Reading a series of minibinder mutants

The target is a DUF2817 domain-containing protein from Oxalobacteraceae.

Target sequence: MRPLNFLALLTFSITCTSSVFSAAALAAPAHAAAHGHAPAHKNNAPAASNTANARTPCARLTARLQSVTPAMCQNSQLVQSGARSRQGFPILTRQQASTSKKDSVRVLLIGGIHGDELSASSAVFQWMQWLPPADSSPLHWNIVPVLNPDGMLAAKPRRVNANGVDLNRNFPTPRWNVEAQRYWVSKTGRDPRRFPGSSPLSEPESRWLSEEIKRFKPQLIISVHAPFGVLDFDGPVDPPVRFGALRLAPIGVYPGSLGAYSGNQVPVLTIELPSAGRLPDQAEMRRIWQDMLKWIEQNIPSSNQVAMASARPNAH

Starting binder sequence: MDTSYLSKESREMFEGFEQFYEENPKDRKKIIRAFMRTIRRGIRLDKELKQALFDFLESVGVP

Co-folded model of the target and the binder:
């Protein structure tokens, strides 16, 4: 696109909006981040120890996530992972193993890498209510609704963790010590919101997630963000075209990002929701989820297929 | 922000967007929304230009 055409497109959109719907057009996207879209919790009578382990953390998280009730969190089968954030908040996880007879597909679903993207965590909580039944699905879930609880629970929610580190710049990508620092200094102008840390895996949150990836060996990583309202993809399989209203529009390559860290070996799907403070309506949340489940079924190889590919020298 | 790595065309687009944003403080939310609509419609931009524009939006407080 030529520079004059790009500026004309933006100017026309703003001028047209101002000419036709001055104040009304400016007010249209302002919506309450109401939690009324979340469905009622199913009482799956989870193991009492698992529910009790998440009770106090759930109370704090749901006070911030207005579309997530305490019952939604407490009944989601979250447990303390054994890891804690920089400020000592427990990192919560849920695993749901497949009990079907199909070859398993291990999926890691992550929200809240950036603490000011509240809708990303809220979406993960909502989608946990809609997990396919374990006895009829090959999907083996590992779910982390909030990787950066310190950022989320700060008085004003922050992108960075409690140490001022952007966790999505802290993963050990090739030449991190040079490339992450150069990117931060030169391309961002030392923006404190995108500080990569002093070294790769300097933060307990990124270190734990890196180890969880090694232990769980996902065949797909799903990372939920906001507010760009697109899909991004890093990996060796055919990318999705669209989930609900979200179209594939690659955002770029960042030294130290999860996508750059894992994408050569494991597909990394990034879901960018269209608002940081408000979920899409329930129908759109269902469309995104169902389209994603269908895409996984059609495009993500099973653990047996991955094991066979890893045994061959053509993995380059 | 250092934009010297961008092509001439992409740098002109970035600088034009940045200037438009800075010169119109009362319309900054509208400008961000117009950009987001452009990206969501799948209009193709150079990858490095997109990355620079997202970096700019994050620097001005977009989450």
């Amino acid at each position: 696109m030529r520079p004059l055409n790009f500026l004309a497109l933006l100017t026309f959109s703003i001028t047209c909006t101002s000419s036709v719907f001055s104040a009304a057009a400016l007010a249209a996207p302002a919506h309450a981040a109401a939690h009324g879209h979340a469905p009622a919790h199913k009482n799956n009578a989870p193991a009492a120890s698992n529910t009790a382990n998440a009770r106090t953390p759930c109370a704090r998280l749901t006070a911030r996530l207005q579309s997530v009730t305490p019952a939604m969190c407490q009944n989601s089968q979250l447990v303390q992972s054994g890891a804690r954030s920089r400020q000592g908040f427990p990192i919560l996880t849920r695993q749901q193993a497949s009990t079907s007879k199909k070859d398993s597909v291990r999926v890691l679903l992550i929200g809240g890498i950036h603490g000011d993207e509240l809708s990303a965590s809220s979406a993960v909580f909502q989608w946990m209510q809609w997990l396919p039944p374990a006895d009829s699905s090959p999907l083996h879930w590992n779910i982390v609704p909030v990787l950066n609880p310190d950022g989320m629970l700060a008085a004003k929610p922050r992108r960075v963790n409690a140490n001022g580190v952007d966790l999505n710049r802290n993963f050990p990508t090739p030449r991190w010590n040079v490339e992450a620092q150069r990117y931060w200094v030169s391309k961002t102008g030392r923006d404190p919101r995108r500080f990569p840390g002093s070294s790769p895996l300097s933060e307990p949150e990124s270190r734990w997630l890196s180890e969880e990836i090694k232990r769980f060996k996902p065949q797909l990583i799903i990372s939920v963000h906001a507010p760009f309202g697109v899909l991004d993809f890093d990996g060796p399989v055919d990318p999705p075209v669209r989930f609900g209203a979200l179209r594939l529009a690659p955002i770029g390559v960042y030294p130290g990002s999860l996508g750059a860290y894992s994408g050569n070996q494991v597909p990394v799907l990034t879901i960018e929701l269209p608002s940081a403070g408000r979920l899409p309506d329930q129908a759109e949340m269902r469309r995104i989820w169902q389209d994603m489940l269908k895409w996984i079924e059609q495009n993500i190889p099973s653990s047996n297929q991955v094991a066979m590919a890893s045994a061959r020298p053509n993995a380059h | 922000m250092d934009t010297s790595y961008l092509s001439k065309e992409s740098r002109e687009m970035f600088e034009g967007f940045e200037q438009f944003y800075e010169e119109n403080p009362k319309d900054r939310k509208k400008i961000i929304r117009a950009f987001m609509r452009t990206i969501r419609r799948g209009i193709r931009l150079d990858k490095e230009l997109k990355q620079a524009l997202f970096d700019f939006l994050e620097s001005v407080g977009v989450p």

Every structure and every change in binding described here is a computed prediction, not a measurement.

What happens with serine in place of Phe35, a residue in the binder's second helix that rests against the target's Phe6? Predicted affinity decreases sharply, and the starting design remains the incumbent, the best so far. The mutant cannot be placed reliably on the target. A small polar side chain probably cannot fill the ring's role at the interface or in the binder's fold.

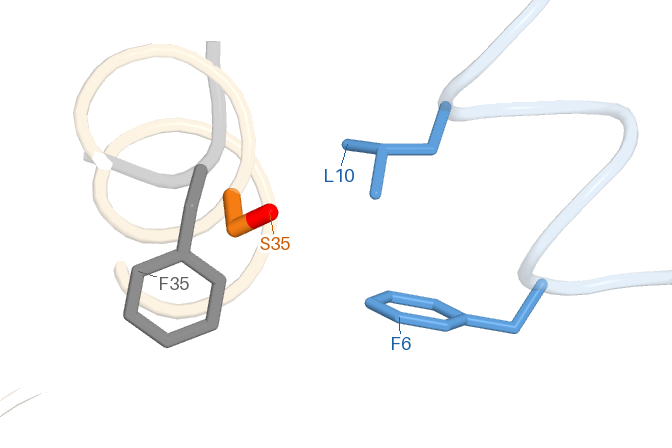
Serine in place of Phe35 near target Phe6 and Leu10, with the old side chain gray, the new one orange and target residues blue. Each close-up shows one of several predicted models, with close polar atoms joined by dashes; the text counts only contacts that most of the models share.

Met13, in the binder's first helix, lies against target Met1, Arg2, Pro3 and Phe6. What does histidine in its place do? Predicted affinity is about the same, so the incumbent stays. The histidine only grazes target Phe6 and Leu7, which suggests that the methionine's contacts contribute little.

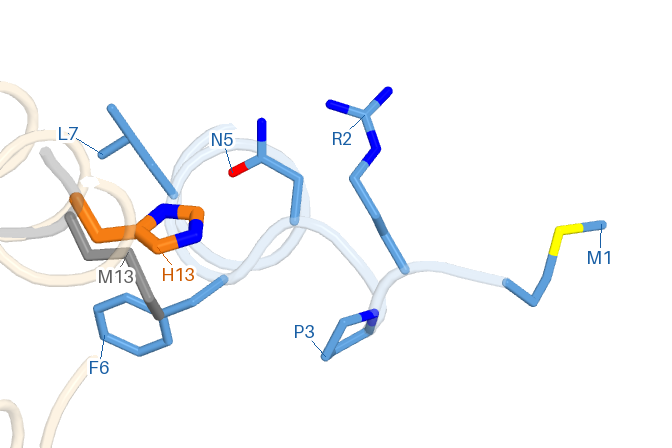
Histidine in place of Met13, with target Met1, Arg2, Pro3, Phe6 and Leu7.

Binder Phe17 touches target Phe6 and Leu10, while Thr38, in the next helix, touches target Leu9. How does a mutant fare with methionine in place of Phe17 and isoleucine in place of Thr38? Predicted affinity increases, and both changes are carried forward. Met17 keeps the contact with Phe6, and Ile38 the one with Leu9. Elsewhere, binder Met36 gains target Pro227, and binder Ile39 and Arg40 settle against target Phe228. The second helix may be seated better, though neither change can be credited alone.

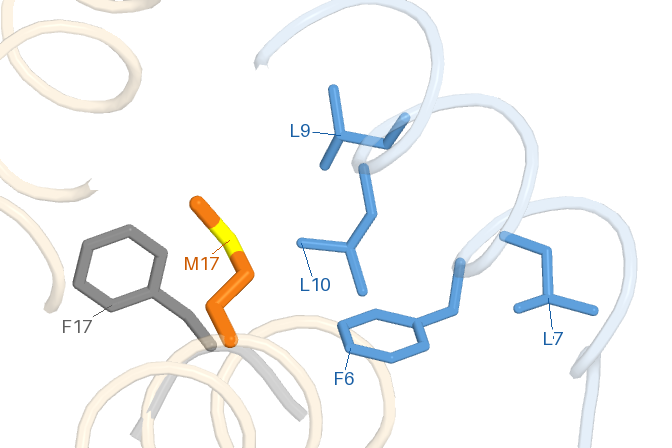
Methionine in place of Phe17, with target Phe6, Leu7, Leu9 and Leu10.

What about leucine in place of Ile43, a binder loop residue with no steady target contact in the incumbent? Predicted affinity hardly moves, and isoleucine is retained. The leucine brushes target Leu248 and Pro250, apparently too lightly to distinguish these similar side chains.

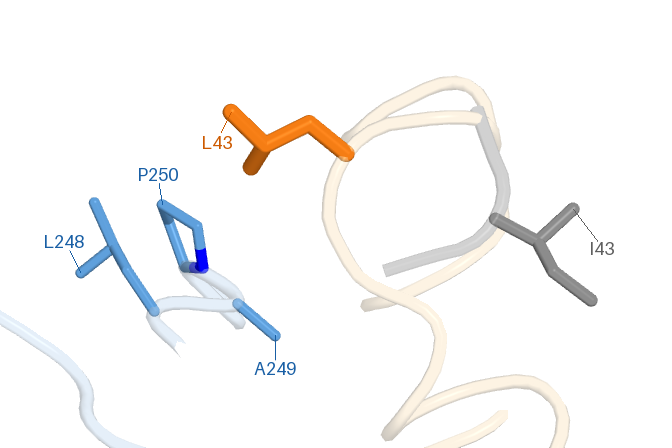
Leucine in place of Ile43, with target Leu248, Ala249 and Pro250.

Lys50, in the binder's third helix, just reaches target Pro250. Does arginine in its place make a difference? Predicted affinity increases, making this mutant the incumbent. Arg50 lies against Pro250 and hydrogen bonds to its backbone. The charge is unchanged, so the likely advantage is arginine's longer reach and its flat guanidinium group, rich in hydrogen bond donors.

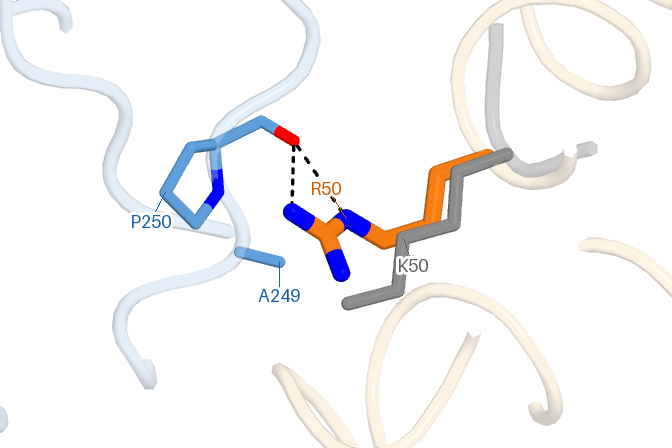
Arginine in place of Lys50, with target Ala249 and Pro250.

What follows from glycine in place of Arg41, which now leans on target Phe12 from the binder's second helix? Predicted affinity stays about level, and the change is set aside. Gly41 barely meets target Arg247. Binder Asp2 gains a salt bridge with target Lys187, while binder Asp55 loses hydrogen bonds to target Tyr183 and Arg194. These effects may offset one another, or each may matter little.

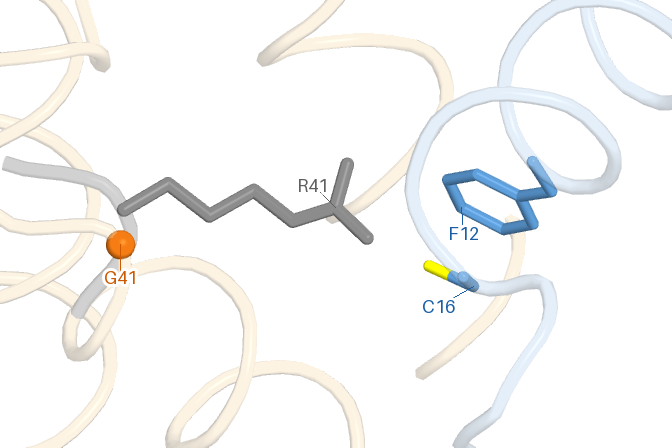
Glycine in place of Arg41, with target Phe12 and Cys16.

Binder Lys30, in the second helix, has no steady target contact. Glu58, in the third, forms salt bridges with target Arg159, Arg169 and Arg194, bonds through its backbone to Arg193 and touches Phe228. What comes of glycine in place of Lys30 with proline in place of Glu58? There is a large decrease in predicted affinity, with no dependable bound arrangement, and the incumbent stands. Proline removes the charge facing the arginine cluster, and both new residues tend to destabilize helices. The lost salt bridges are a plausible cause, but the pair does not isolate them.

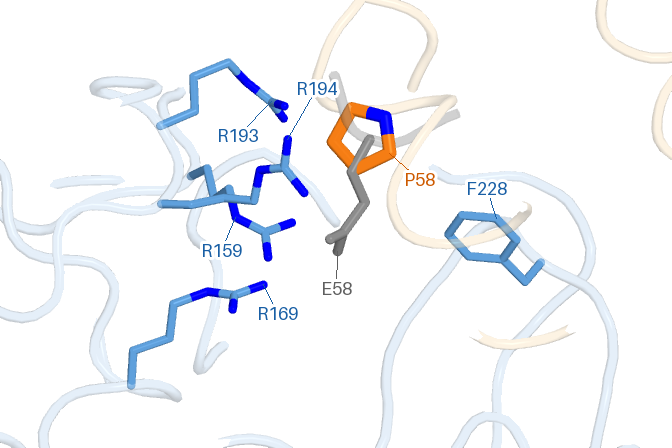
Proline in place of Glu58, with target Arg159, Arg169, Arg193, Arg194 and Phe228.

How does the binder respond to tyrosine in place of Phe35, whose ring now only skims target Leu10? Predicted affinity increases, and the mutant becomes the incumbent. Tyr35 makes only a glancing contact with target Phe6, but binder Ile43 gains a backbone-to-backbone hydrogen bond with target Leu248, even as binder Asp55 loses its hydrogen bonds to Tyr183 and Arg194 of the target. Taken with the serine mutant, this suggests that the position suits an aromatic ring. Its own contacts do not explain the benefit of the hydroxyl.

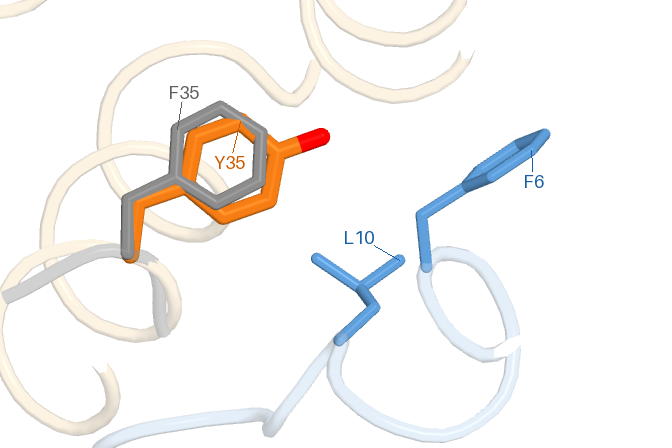
Tyrosine in place of Phe35, with target Phe6 and Leu10.

From the binder's second helix, Arg40 hydrogen bonds to the backbone of target Pro227, Phe228 and Pro274 and lies along Gly229 and Val230. What does leucine in its place bring? Predicted affinity decreases steeply, so arginine stays. No convincing complex emerges for the mutant. Leucine offers nonpolar surface, but its side chain cannot donate hydrogen bonds to backbone carbonyls, and those bonds probably anchor the helix.

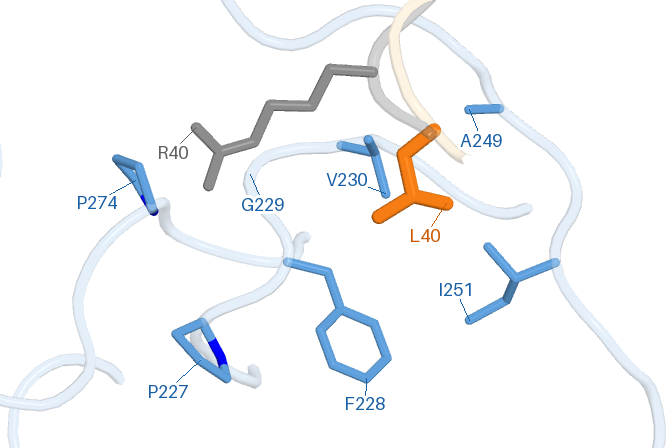
Leucine in place of Arg40, with target Pro227, Phe228, Gly229, Val230 and Pro274.

The binder ends in Pro63, nestled against target Asp116, Glu117, Pro227 and Ala276. What is the effect of arginine in its place? The decrease in predicted affinity is large, and proline is kept. Arg63 forms a salt bridge with Asp116 but also approaches the like charge of target Arg193. The binder shifts and loses its backbone bond to target Leu248. Repulsion and the loss of proline's compact fit seem to outweigh the new polar contacts.

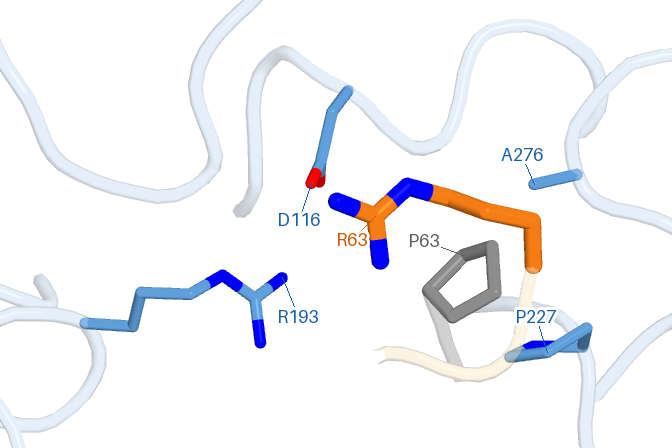
Arginine in place of Pro63, with target Asp116, Arg193, Pro227 and Ala276.

In the binder's third helix, Ala52 has no steady target contact, while Phe54 sits on target Phe228 and Ile251. What happens with valine in place of Ala52 and arginine in place of Phe54? Predicted affinity decreases greatly, and neither change is adopted. Val52 still has no partner. Arg54 keeps both neighbors and adds hydrogen bonds to target Tyr183 and the backbone of Ile251 and Gly252. Partly burying a charge at a hydrophobic site may cost more than those bonds repay, though valine, a poorer helix former than alanine, could also be responsible.

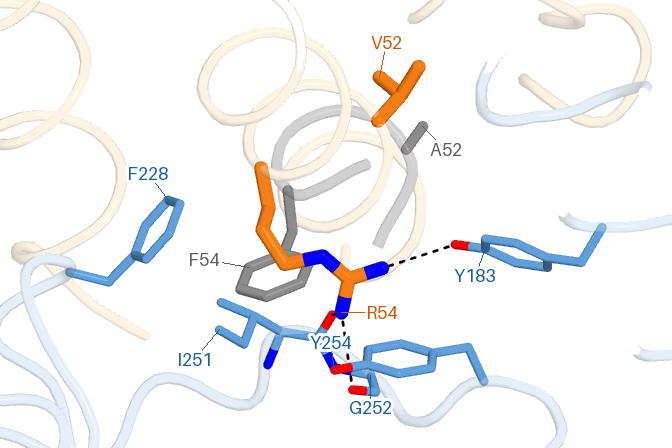
Arginine in place of Phe54 and valine in place of Ala52, with target Tyr183, Phe228, Ile251, Gly252 and Tyr254.

Does it matter if the binder's second helix has glutamine in place of Arg33, which has no lasting contact with the target? Predicted affinity is essentially unchanged, and the incumbent holds. Although the binder shifts, glutamine finds no partner either, so this charge appears dispensable.

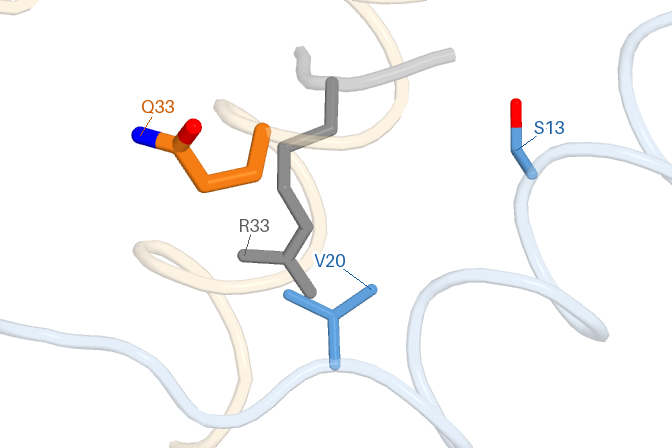
Glutamine in place of Arg33, with target Ser13 and Val20.

Binder Arg50 rests on target Ala249 and Pro250 and bonds to the latter's backbone. How does glutamate in its place compare? Predicted affinity decreases markedly, and arginine remains. Glu50 makes no steady contact, the binder moves, and the backbone bond to target Leu248 is lost. Lysine, arginine and glutamate together suggest that this site rewards a long hydrogen bond donor, which a carboxylate is not.

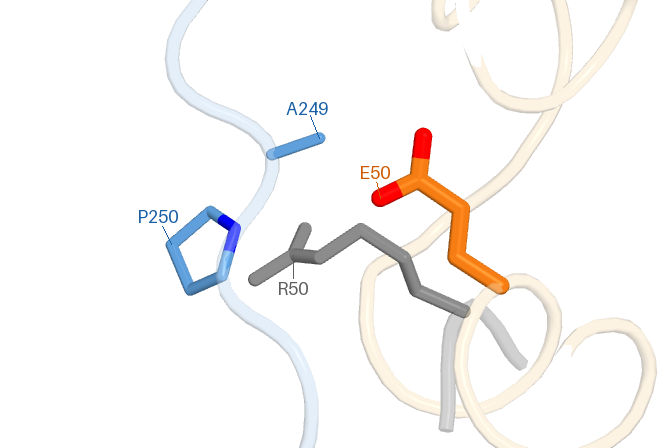
Glutamate in place of Arg50, with target Ala249 and Pro250.

Binder Ile43 touches target Leu248 and pairs with its backbone, and Leu57, in the binder's third helix, touches target Phe228. What about methionine in place of each? Predicted affinity decreases, leaving the incumbent as it is. Both methionines keep those contacts and Met43 adds target Pro250, but the binder shifts and its Glu58 leaves Phe228. Flexible side chains may hold the fit less well than branched ones, although the contacts give no clear explanation and neither change is isolated.

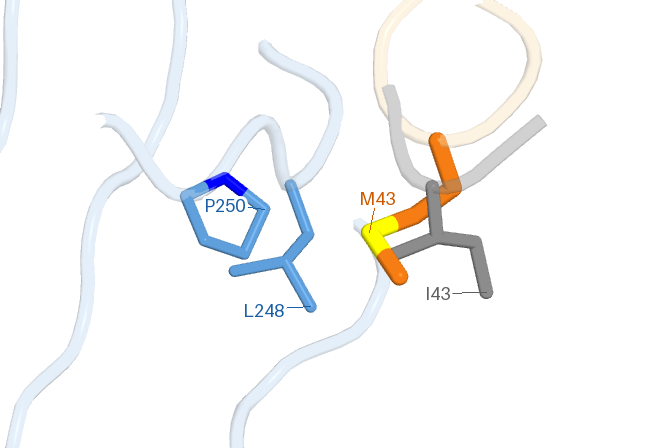
Methionine in place of Ile43, with target Leu248 and Pro250.

What results from tryptophan in place of Lys30 and histidine in place of Arg33, both binder helix positions without steady target contacts? A large decrease in predicted affinity follows, and the pair is dropped. Trp30 meets target Ile14, while His33 finds no partner. The binder shifts, losing its backbone bonds to target Arg193 and its contact with Asp116. The bulky ring may draw it away from more useful contacts, but histidine's share is unknown.

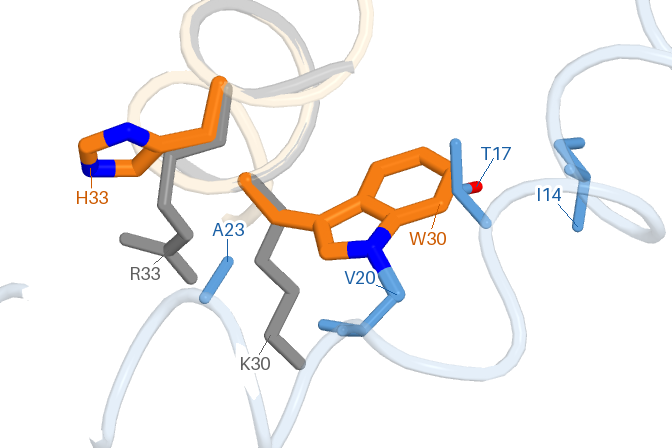
Tryptophan in place of Lys30 and histidine in place of Arg33, with target Ile14, Thr17, Val20 and Ala23.

How does the binder fare with arginine in place of Lys30, which lacks a steady partner, and valine in place of Leu57, which touches target Phe228? Predicted affinity decreases sharply, and the incumbent is retained. Arg30 gains no steady contact and Val57 still touches Phe228, but the shifted binder loses its backbone bond to target Leu248 and its packing on Ala249 and Pro274. The shorter, beta-branched valine may suit this helix poorly. However, every mutant altering Lys30 also fares badly, and it never changes alone, so the cause stays open.

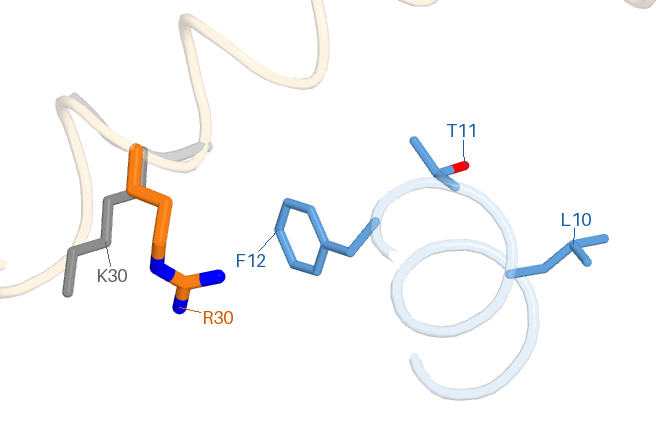
Arginine in place of Lys30, with target Leu10, Thr11 and Phe12.

The best design overall carries Met17, Tyr35, Ile38 and Arg50. Its predicted affinity is far above that of the start, and its interface is modelled with confidence.

Best binder sequence: MDTSYLSKESREMFEGMEQFYEENPKDRKKIIRAYMRIIRRGIRLDKELRQALFDFLESVGVP

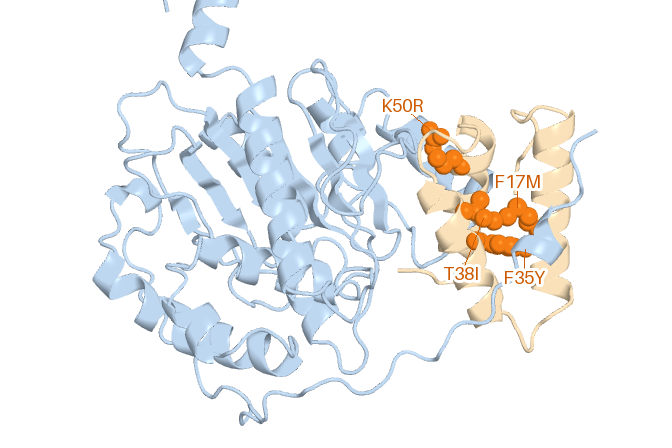
The whole final complex, with the target pale blue, the binder pale orange and side chains that differ from the start as orange spheres.

The predictions favor a binder that surrounds target Phe228 with nonpolar side chains, here Met36, Ile39, Phe54, Leu57 and Val62, and ends in a compact Pro63. Around that patch they favor arginines at binder positions 40 and 50 to bond with the target's backbone, probably a glutamate at 58 facing its arginine cluster, and a loop at 43 that pairs with the backbone of target Leu248. Near the target's N-terminal helix they prefer an aromatic residue at binder position 35, tyrosine over phenylalanine, along with Met17 and Ile38 as a pair.

The changes tried singly at binder positions 13, 33, 41 and 43 make little predicted difference. The predictions disfavor serine at 35, leucine at 40, glutamate at 50 and arginine at 63. Paired mutants also argue, less certainly, against a charge at 54, proline at 58 and replacing Lys30 or Leu57. An added contact is often not enough to increase predicted affinity when the existing fit is disturbed.